# Nanobody mutations against immunity protein Imm1

The target was immunity protein Imm1 from *Actinoplanes*, possibly a single domain of it. Its site combined a strand surface bearing W34, M42, M55 and M57 with neighbouring loops, including E59 to P63. The binder was a 113-residue nanobody, numbered sequentially along its chain.

Target sequence: MSSWHFAHESGPVTGEGAVTHLRERVAAGELETWLRHDDGRMLGVVTNGNRAMVMAMDEFGDPSRHAVDPDANGEESGYRLSNGQVDRYDNRDTIPLGTALDVVRELIDHGRWPAEVAWQDDRN

Starting nanobody: DVQLQASGGGSVQAGGSLRLSCVASQNLSSAYAVGWYRQVPGSQRERVALIVSDYIDYAGSVEGRFTISRDNAKNSIYLQMNNLKPEDSAVYYCRAATWKSYWGQGTQVTVSS

All structures and outcomes here were computed, and no affinity was measured. Each trial mutated the working design, the best so far, and was compared with it.

## A97S

The binder's A97, in CDR3, rested against target P63. Following A97S, the nanobody was predicted to bind more tightly, and this became the working design. Serine kept that contact, while framework R47 gained a hydrogen bond to the target's E59 backbone and packing against F60. The benefit may have been indirect.

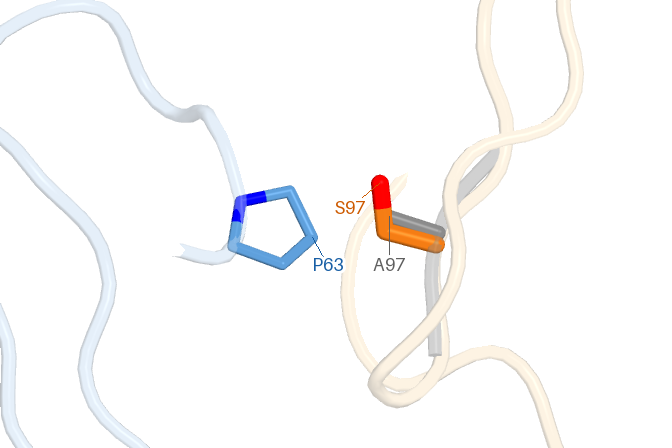
A97S beside target P63, with the old side chain gray, the new one orange and target residues blue. Each close-up shows one of several predicted models, with close polar atoms joined by dashes; the text follows the consensus of the predictions, so the two can differ.

## Y55H + R95W

In CDR2, Y55 lay against target A7, R36 and M42. In CDR3, R95 hydrogen-bonded to the target's G61 backbone and formed a salt bridge with D62. For Y55H + R95W, the computed binding verdict was strongly unfavorable. The pose shifted, H55 bonded to the target's A7 backbone, and W95 reached target M42 and M57. Tryptophan cannot form the salt bridge, a plausible cost.

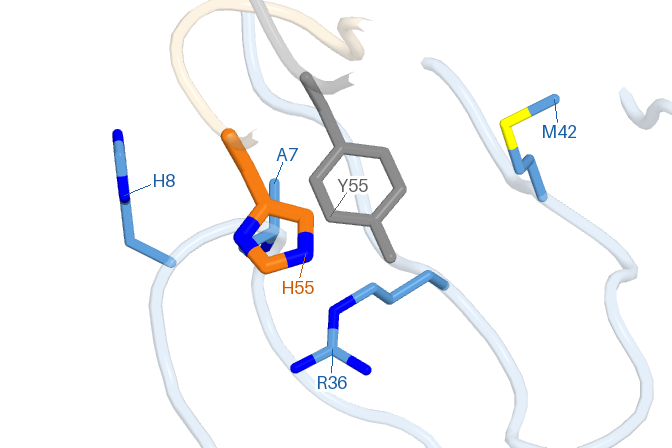
Y55H with target A7, H8, R36 and M42.

## V52L + S97T + S101K

The binder's V52, in CDR2, nestled among target W34, M42 and M57. Its S97 touched target P63, and S101 grazed P63 and N124. With V52L + S97T + S101K present, the hold was expected to loosen greatly. No reliable pose emerged, so contacts could not explain the result.

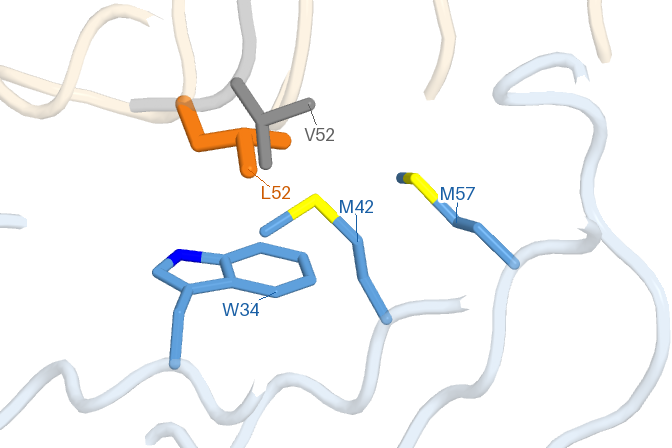
V52L with target W34, M42 and M57.

## Y32H + T98S

In CDR1, Y32 covered target W34, M55 and M57, while CDR3's T98 only brushed P63. Following Y32H + T98S, modelled binding was tighter, and both mutations were carried forward. H32 met target W34, M53, M55 and L81, and S98 stayed peripheral. The smaller ring may have fitted better, though neither mutation was tested alone.

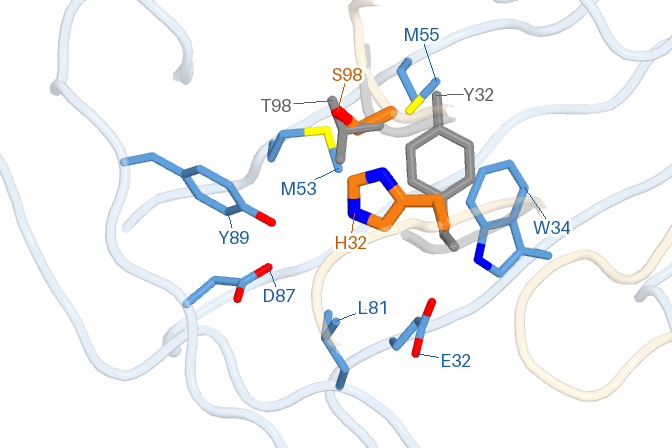
Y32H + T98S near target W34, M53, M55 and L81.

## W99F

CDR3's W99 contacted target M53, M55, H66, Y89 and D93. The predicted verdict on W99F was favorable, and it joined the working design. F99 retained target M53, H66 and D93 but left M55 and Y89. A compact, nonpolar ring apparently suited this spot, despite covering less of it.

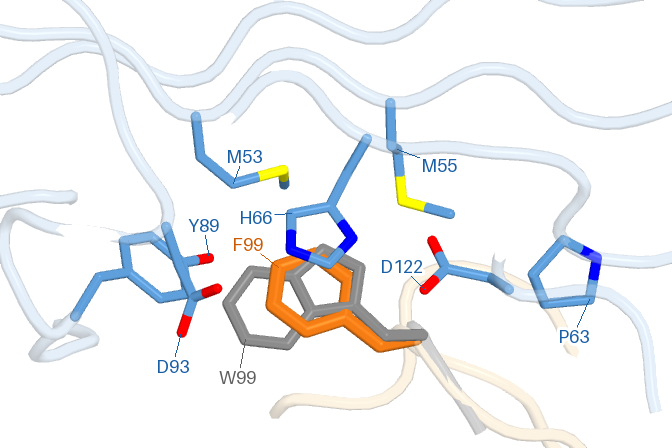
W99F among target M53, M55, H66, Y89 and D93.

## S97Q + F99H

The binder's S97 lay on target P63, and its F99 on M53, H66 and D93. With S97Q + F99H, the computed hold loosened sharply. Q97 still touched P63, but H99 traded target H66 and D93 for Y89. Framework Y37 and R47 lost their bonds to the target's F60 and E59 backbone, suggesting a disturbed fit along that loop.

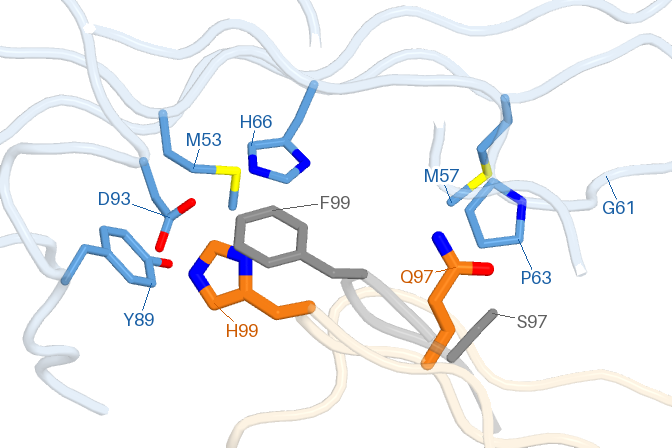
S97Q + F99H with target M53, P63, H66, Y89 and D93.

## S53K

CDR2's S53 hydrogen-bonded to target E32 and leaned on W34. Following S53K, the nanobody was predicted to bind far less tightly. The model gave no dependable pose. Although lysine could in principle pair with glutamate, it may have been too long for this space.

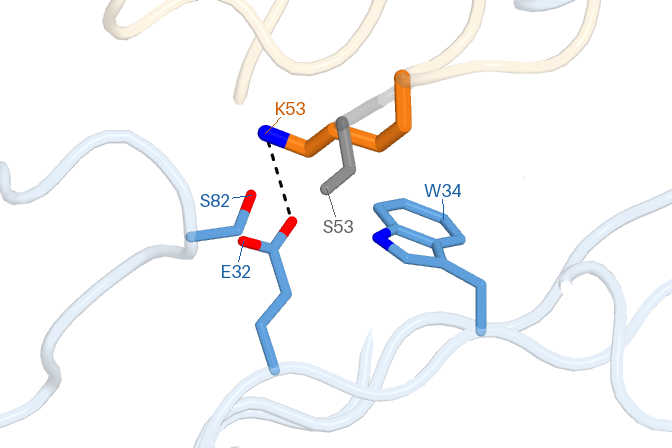
S53K near target E32, W34 and S82.

## H32F + F99Y

The binder's H32 touched target W34, M53 and M55, and its F99 touched M53, H66 and D93. For H32F + F99Y, the modelled verdict was unfavorable. F32 exchanged target M53 for V46 and L81, Y99 lost D93, and framework W103 left target F60. Either enlarged side chain could have unsettled the fit.

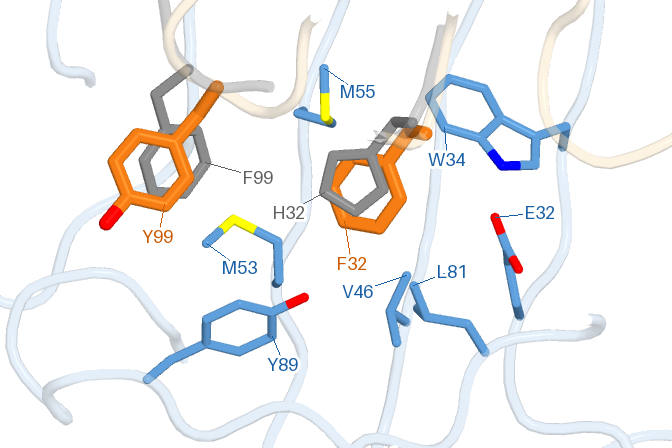
H32F + F99Y with target W34, V46, M53, M55 and L81.

## A33M + S53D + Y55R

The binder's A33 sat against target M57, S53 against E32 and W34, and Y55 against A7, H8, R36 and M42. With A33M + S53D + Y55R, the hold was expected to weaken greatly. The nanobody adopted a different pose, with M33 on target G61, D53 paired with R36, and R55 bonded to the E59 backbone. Crowding or the new charges may have displaced it.

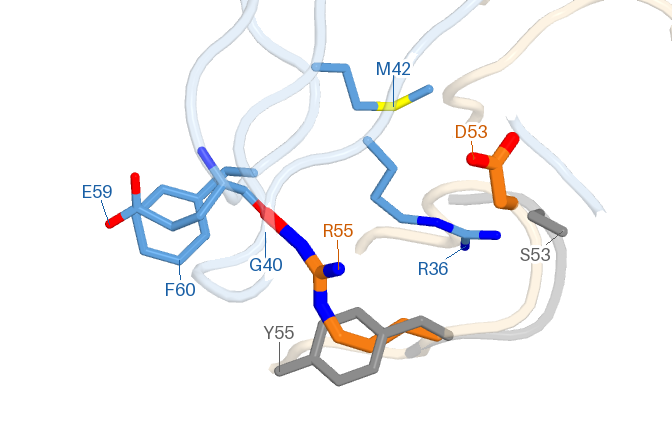
S53D + Y55R near target R36, M42, E59 and F60, with the old binder laid onto the new pose.

## V52I + S97G

The binder's V52 packed against target W34, M42 and M57, and its S97 against P63. Following V52I + S97G, predicted binding was much weaker. Isoleucine kept valine's partners, but G97 made no stable contact, and framework Y37 and R45 lost target F60. Added bulk at 52 or a more flexible CDR3 could have been responsible.

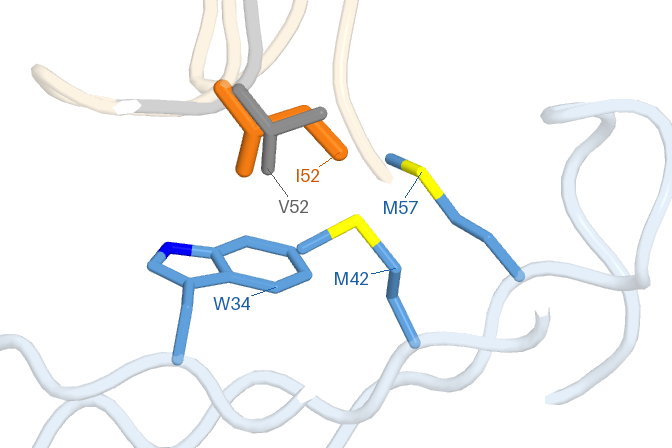
V52I against target W34, M42 and M57.

## S98L

The binder's S98 only skimmed target M55 and P63. The computed verdict on S98L was unfavorable. Leucine found no lasting partner, and binder S53 slipped off target W34. These small changes did not clearly explain the loss.

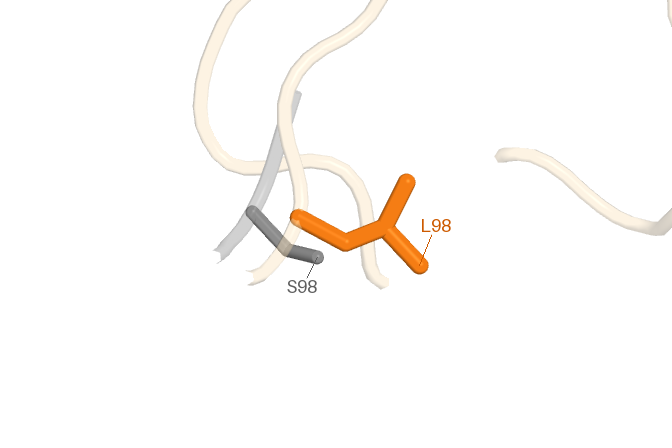
S98L, with no target residue close enough to be drawn.

## R95I

The binder's R95 engaged the target's G61 backbone and the charge of D62. With R95I, the modelled hold loosened markedly. Isoleucine made no persistent contact, and binder R45 and V52 lost target F60 and M57, respectively. This lone mutation suggested that a long, positive side chain anchored the acidic loop.

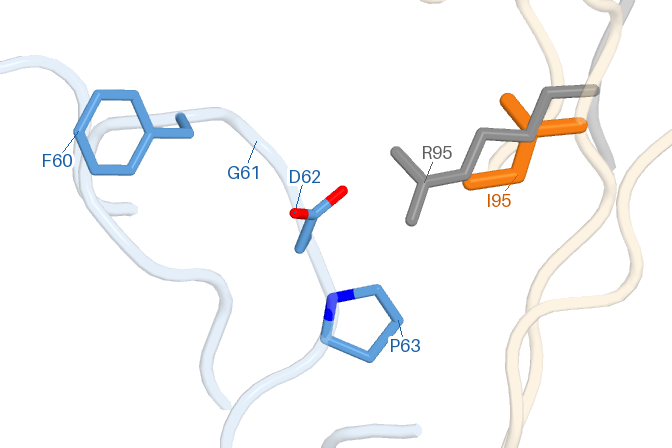
R95I beside target F60, G61, D62 and P63.

## S30R + D54H + F99I

The binder's S30 hydrogen-bonded to target D87 and its D54 to H8, while F99 lay on M53, H66 and D93. Following S30R + D54H + F99I, binding was predicted to be weaker. R30 gained a salt bridge with target D87, but H54 lost the H8 hydrogen bond and I99 left D93. The new charge pair apparently could not offset the other changes.

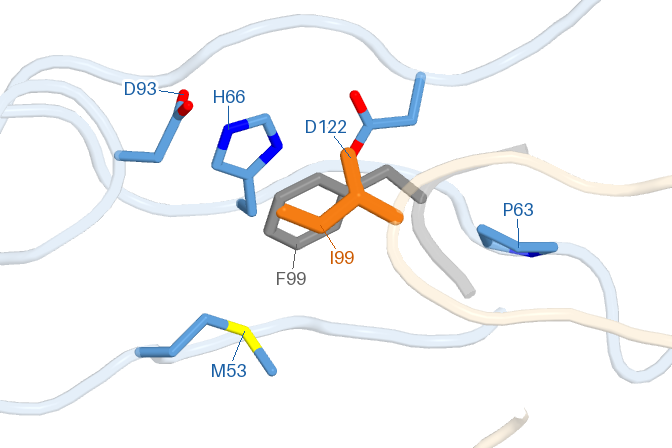
F99I with target M53, H66 and D93.

## R95K + S97N + S98L

The binder's R95 held target G61 and D62, S97 touched P63, and S98 grazed M55 and P63. For R95K + S97N + S98L, the predicted verdict was favorable, and all three entered the working design. K95 preserved the hydrogen bond and salt bridge, N97 added a bond to the target's G61 backbone, and binder S101 bonded through its backbone to target N124. L98 remained marginal. Since S98L alone had fared worse, the gain probably depended on the changes at 95 or 97.

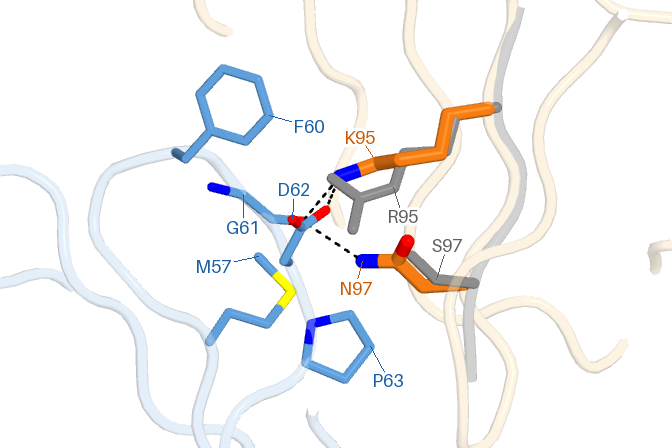
R95K + S97N along target G61, D62 and P63.

## H32Y + N97H

The binder's H32 rested on target W34 and M55, while N97 bonded to G61 and touched P63. With H32Y + N97H, the computed hold became far looser. Y32 regained target M57, and H97 kept the G61 bond and reached D62. However, framework Y37 and R45 lost their packing on target F60, and R47 its bond to E59. The larger side chains may have pushed the framework away.

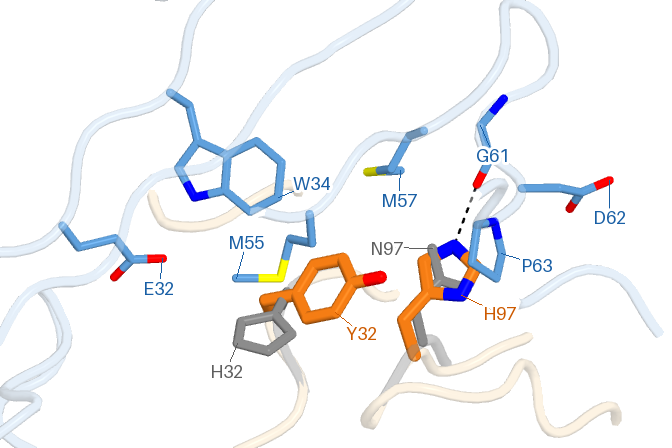
H32Y + N97H with target W34, M55, M57, G61, D62 and P63.

## S53A + L98F + S101V

The binder's S53 hydrogen-bonded to target E32 and S82, L98 brushed P63, and S101 contacted P63 and N124. Following S53A + L98F + S101V, modelled binding was weaker. Alanine lost both hydrogen bonds, F98 found no stable partner, and V101 lay on target D62 and P63 without the N124 bond. The missing polar contacts were a likely cost.

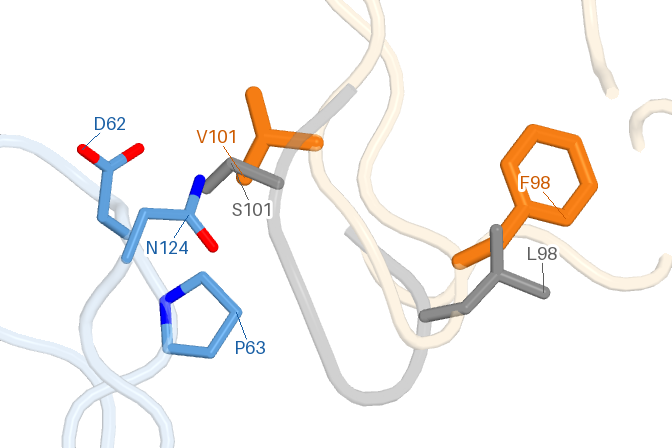
L98F + S101V near target D62, P63 and N124.

## Y55Q

The binder's Y55 spanned target A7, H8 and R36. The predicted verdict on Y55Q was unfavorable. Glutamine hydrogen-bonded to target H8 but left R36, which paired with binder D57. The tyrosine's broad ring seemed worth more than these polar gains.

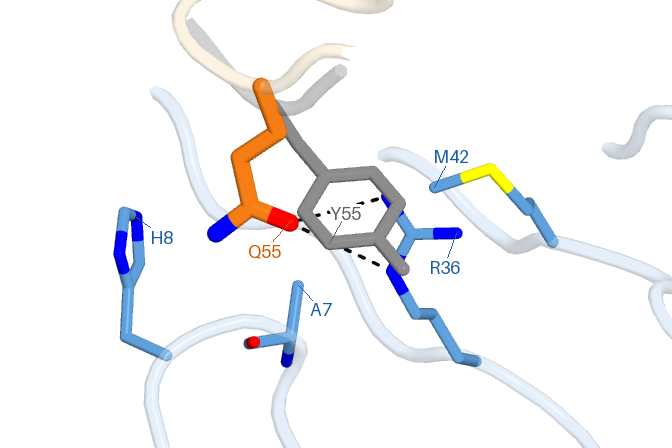
Y55Q with target A7, H8, R36 and M42.

## S53G + Y55I + N97L

The binder's S53 bonded to target E32 and S82, Y55 covered A7, H8 and R36, and N97 bonded to G61. With S53G + Y55I + N97L, the hold was expected to loosen. G53 and L97 lost those hydrogen bonds, I55 touched target A7, W34 and F60, and framework Y37 lost F60. New hydrophobic contacts apparently failed to compensate.

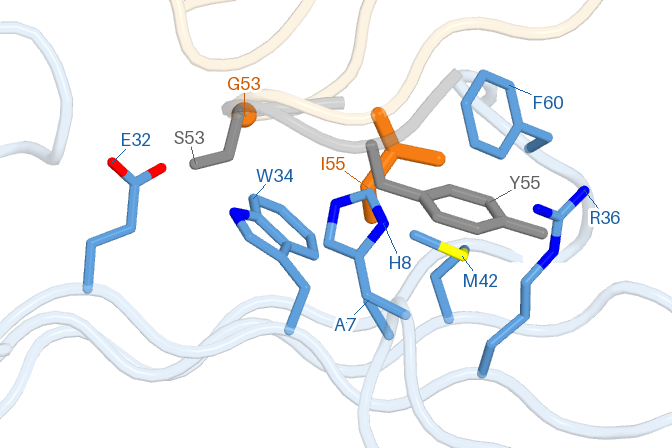
S53G + Y55I near target A7, E32, W34, R36 and F60.

## L50Y + V52L

In CDR2, L50 lightly touched target M57 and G61, while V52 sat among W34, M42 and M57. Following L50Y + V52L, predicted binding was far weaker. Y50 reached target F60 and L52 kept valine's partners, but CDR1 lost hydrogen bonds to target N83 and D87 and its packing on M57. Extra bulk may have tilted the nanobody.

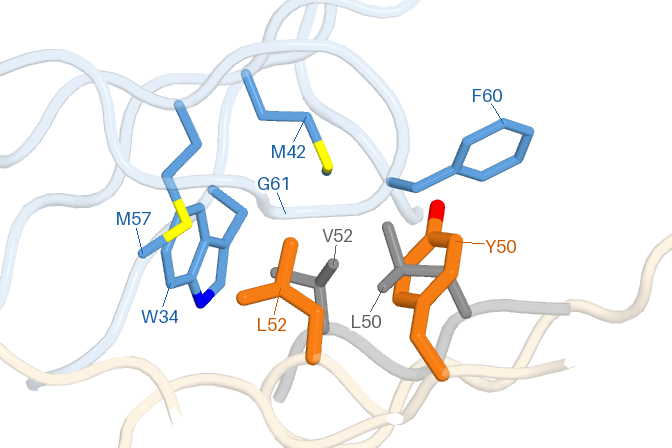
L50Y + V52L with target W34, M42, M57, F60 and G61.

## The best design and what the predictions favor

The best design carried Y32H + R95K + A97N + T98L + W99F relative to the start. It was predicted to bind far better, with a confidently modelled interface.

Final nanobody: DVQLQASGGGSVQAGGSLRLSCVASQNLSSAHAVGWYRQVPGSQRERVALIVSDYIDYAGSVEGRFTISRDNAKNSIYLQMNNLKPEDSAVYYCKANLFKSYWGQGTQVTVSS

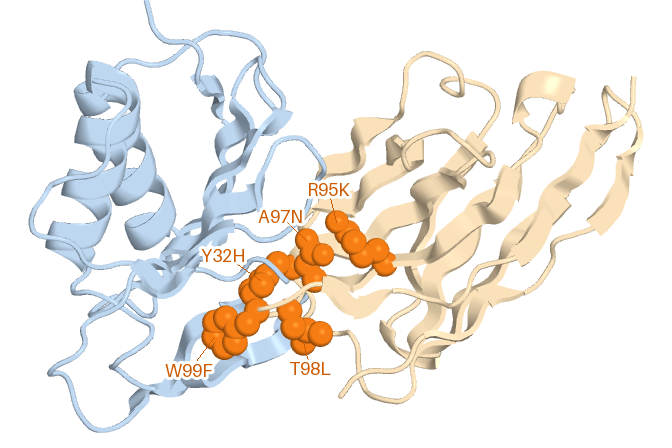
The final complex, with the target pale blue, the binder pale orange and side chains that differ from the start as orange spheres.

Along the target's E59 to P63 loop, the predictions favored a positive side chain at binder position 95 to pair with D62, and a modest polar one at 97, where asparagine could bond to the G61 backbone. Framework Y37, R45 and W103 gathered around target F60, with R47 bonded to E59. Losing these contacts often accompanied poorer outcomes.

On the strand surface, the predictions favored compact side chains: binder H32, A33 and V52 against target W34, M42, M55 and M57, and F99 against M53 and H66. CDR2 fared best with S53 bonding to target E32 and S82, D54 bonding to H8, and aromatic Y55 across A7, H8 and R36. Support for binder positions 32, 33, 52 and 54 came only from combined mutations.

The predictions argued against removing the charge at binder position 95, placing lysine at 53, replacing the tyrosine at 55, or enlarging 52. An added salt bridge or hydrogen bond did not ensure a gain when existing contacts were lost.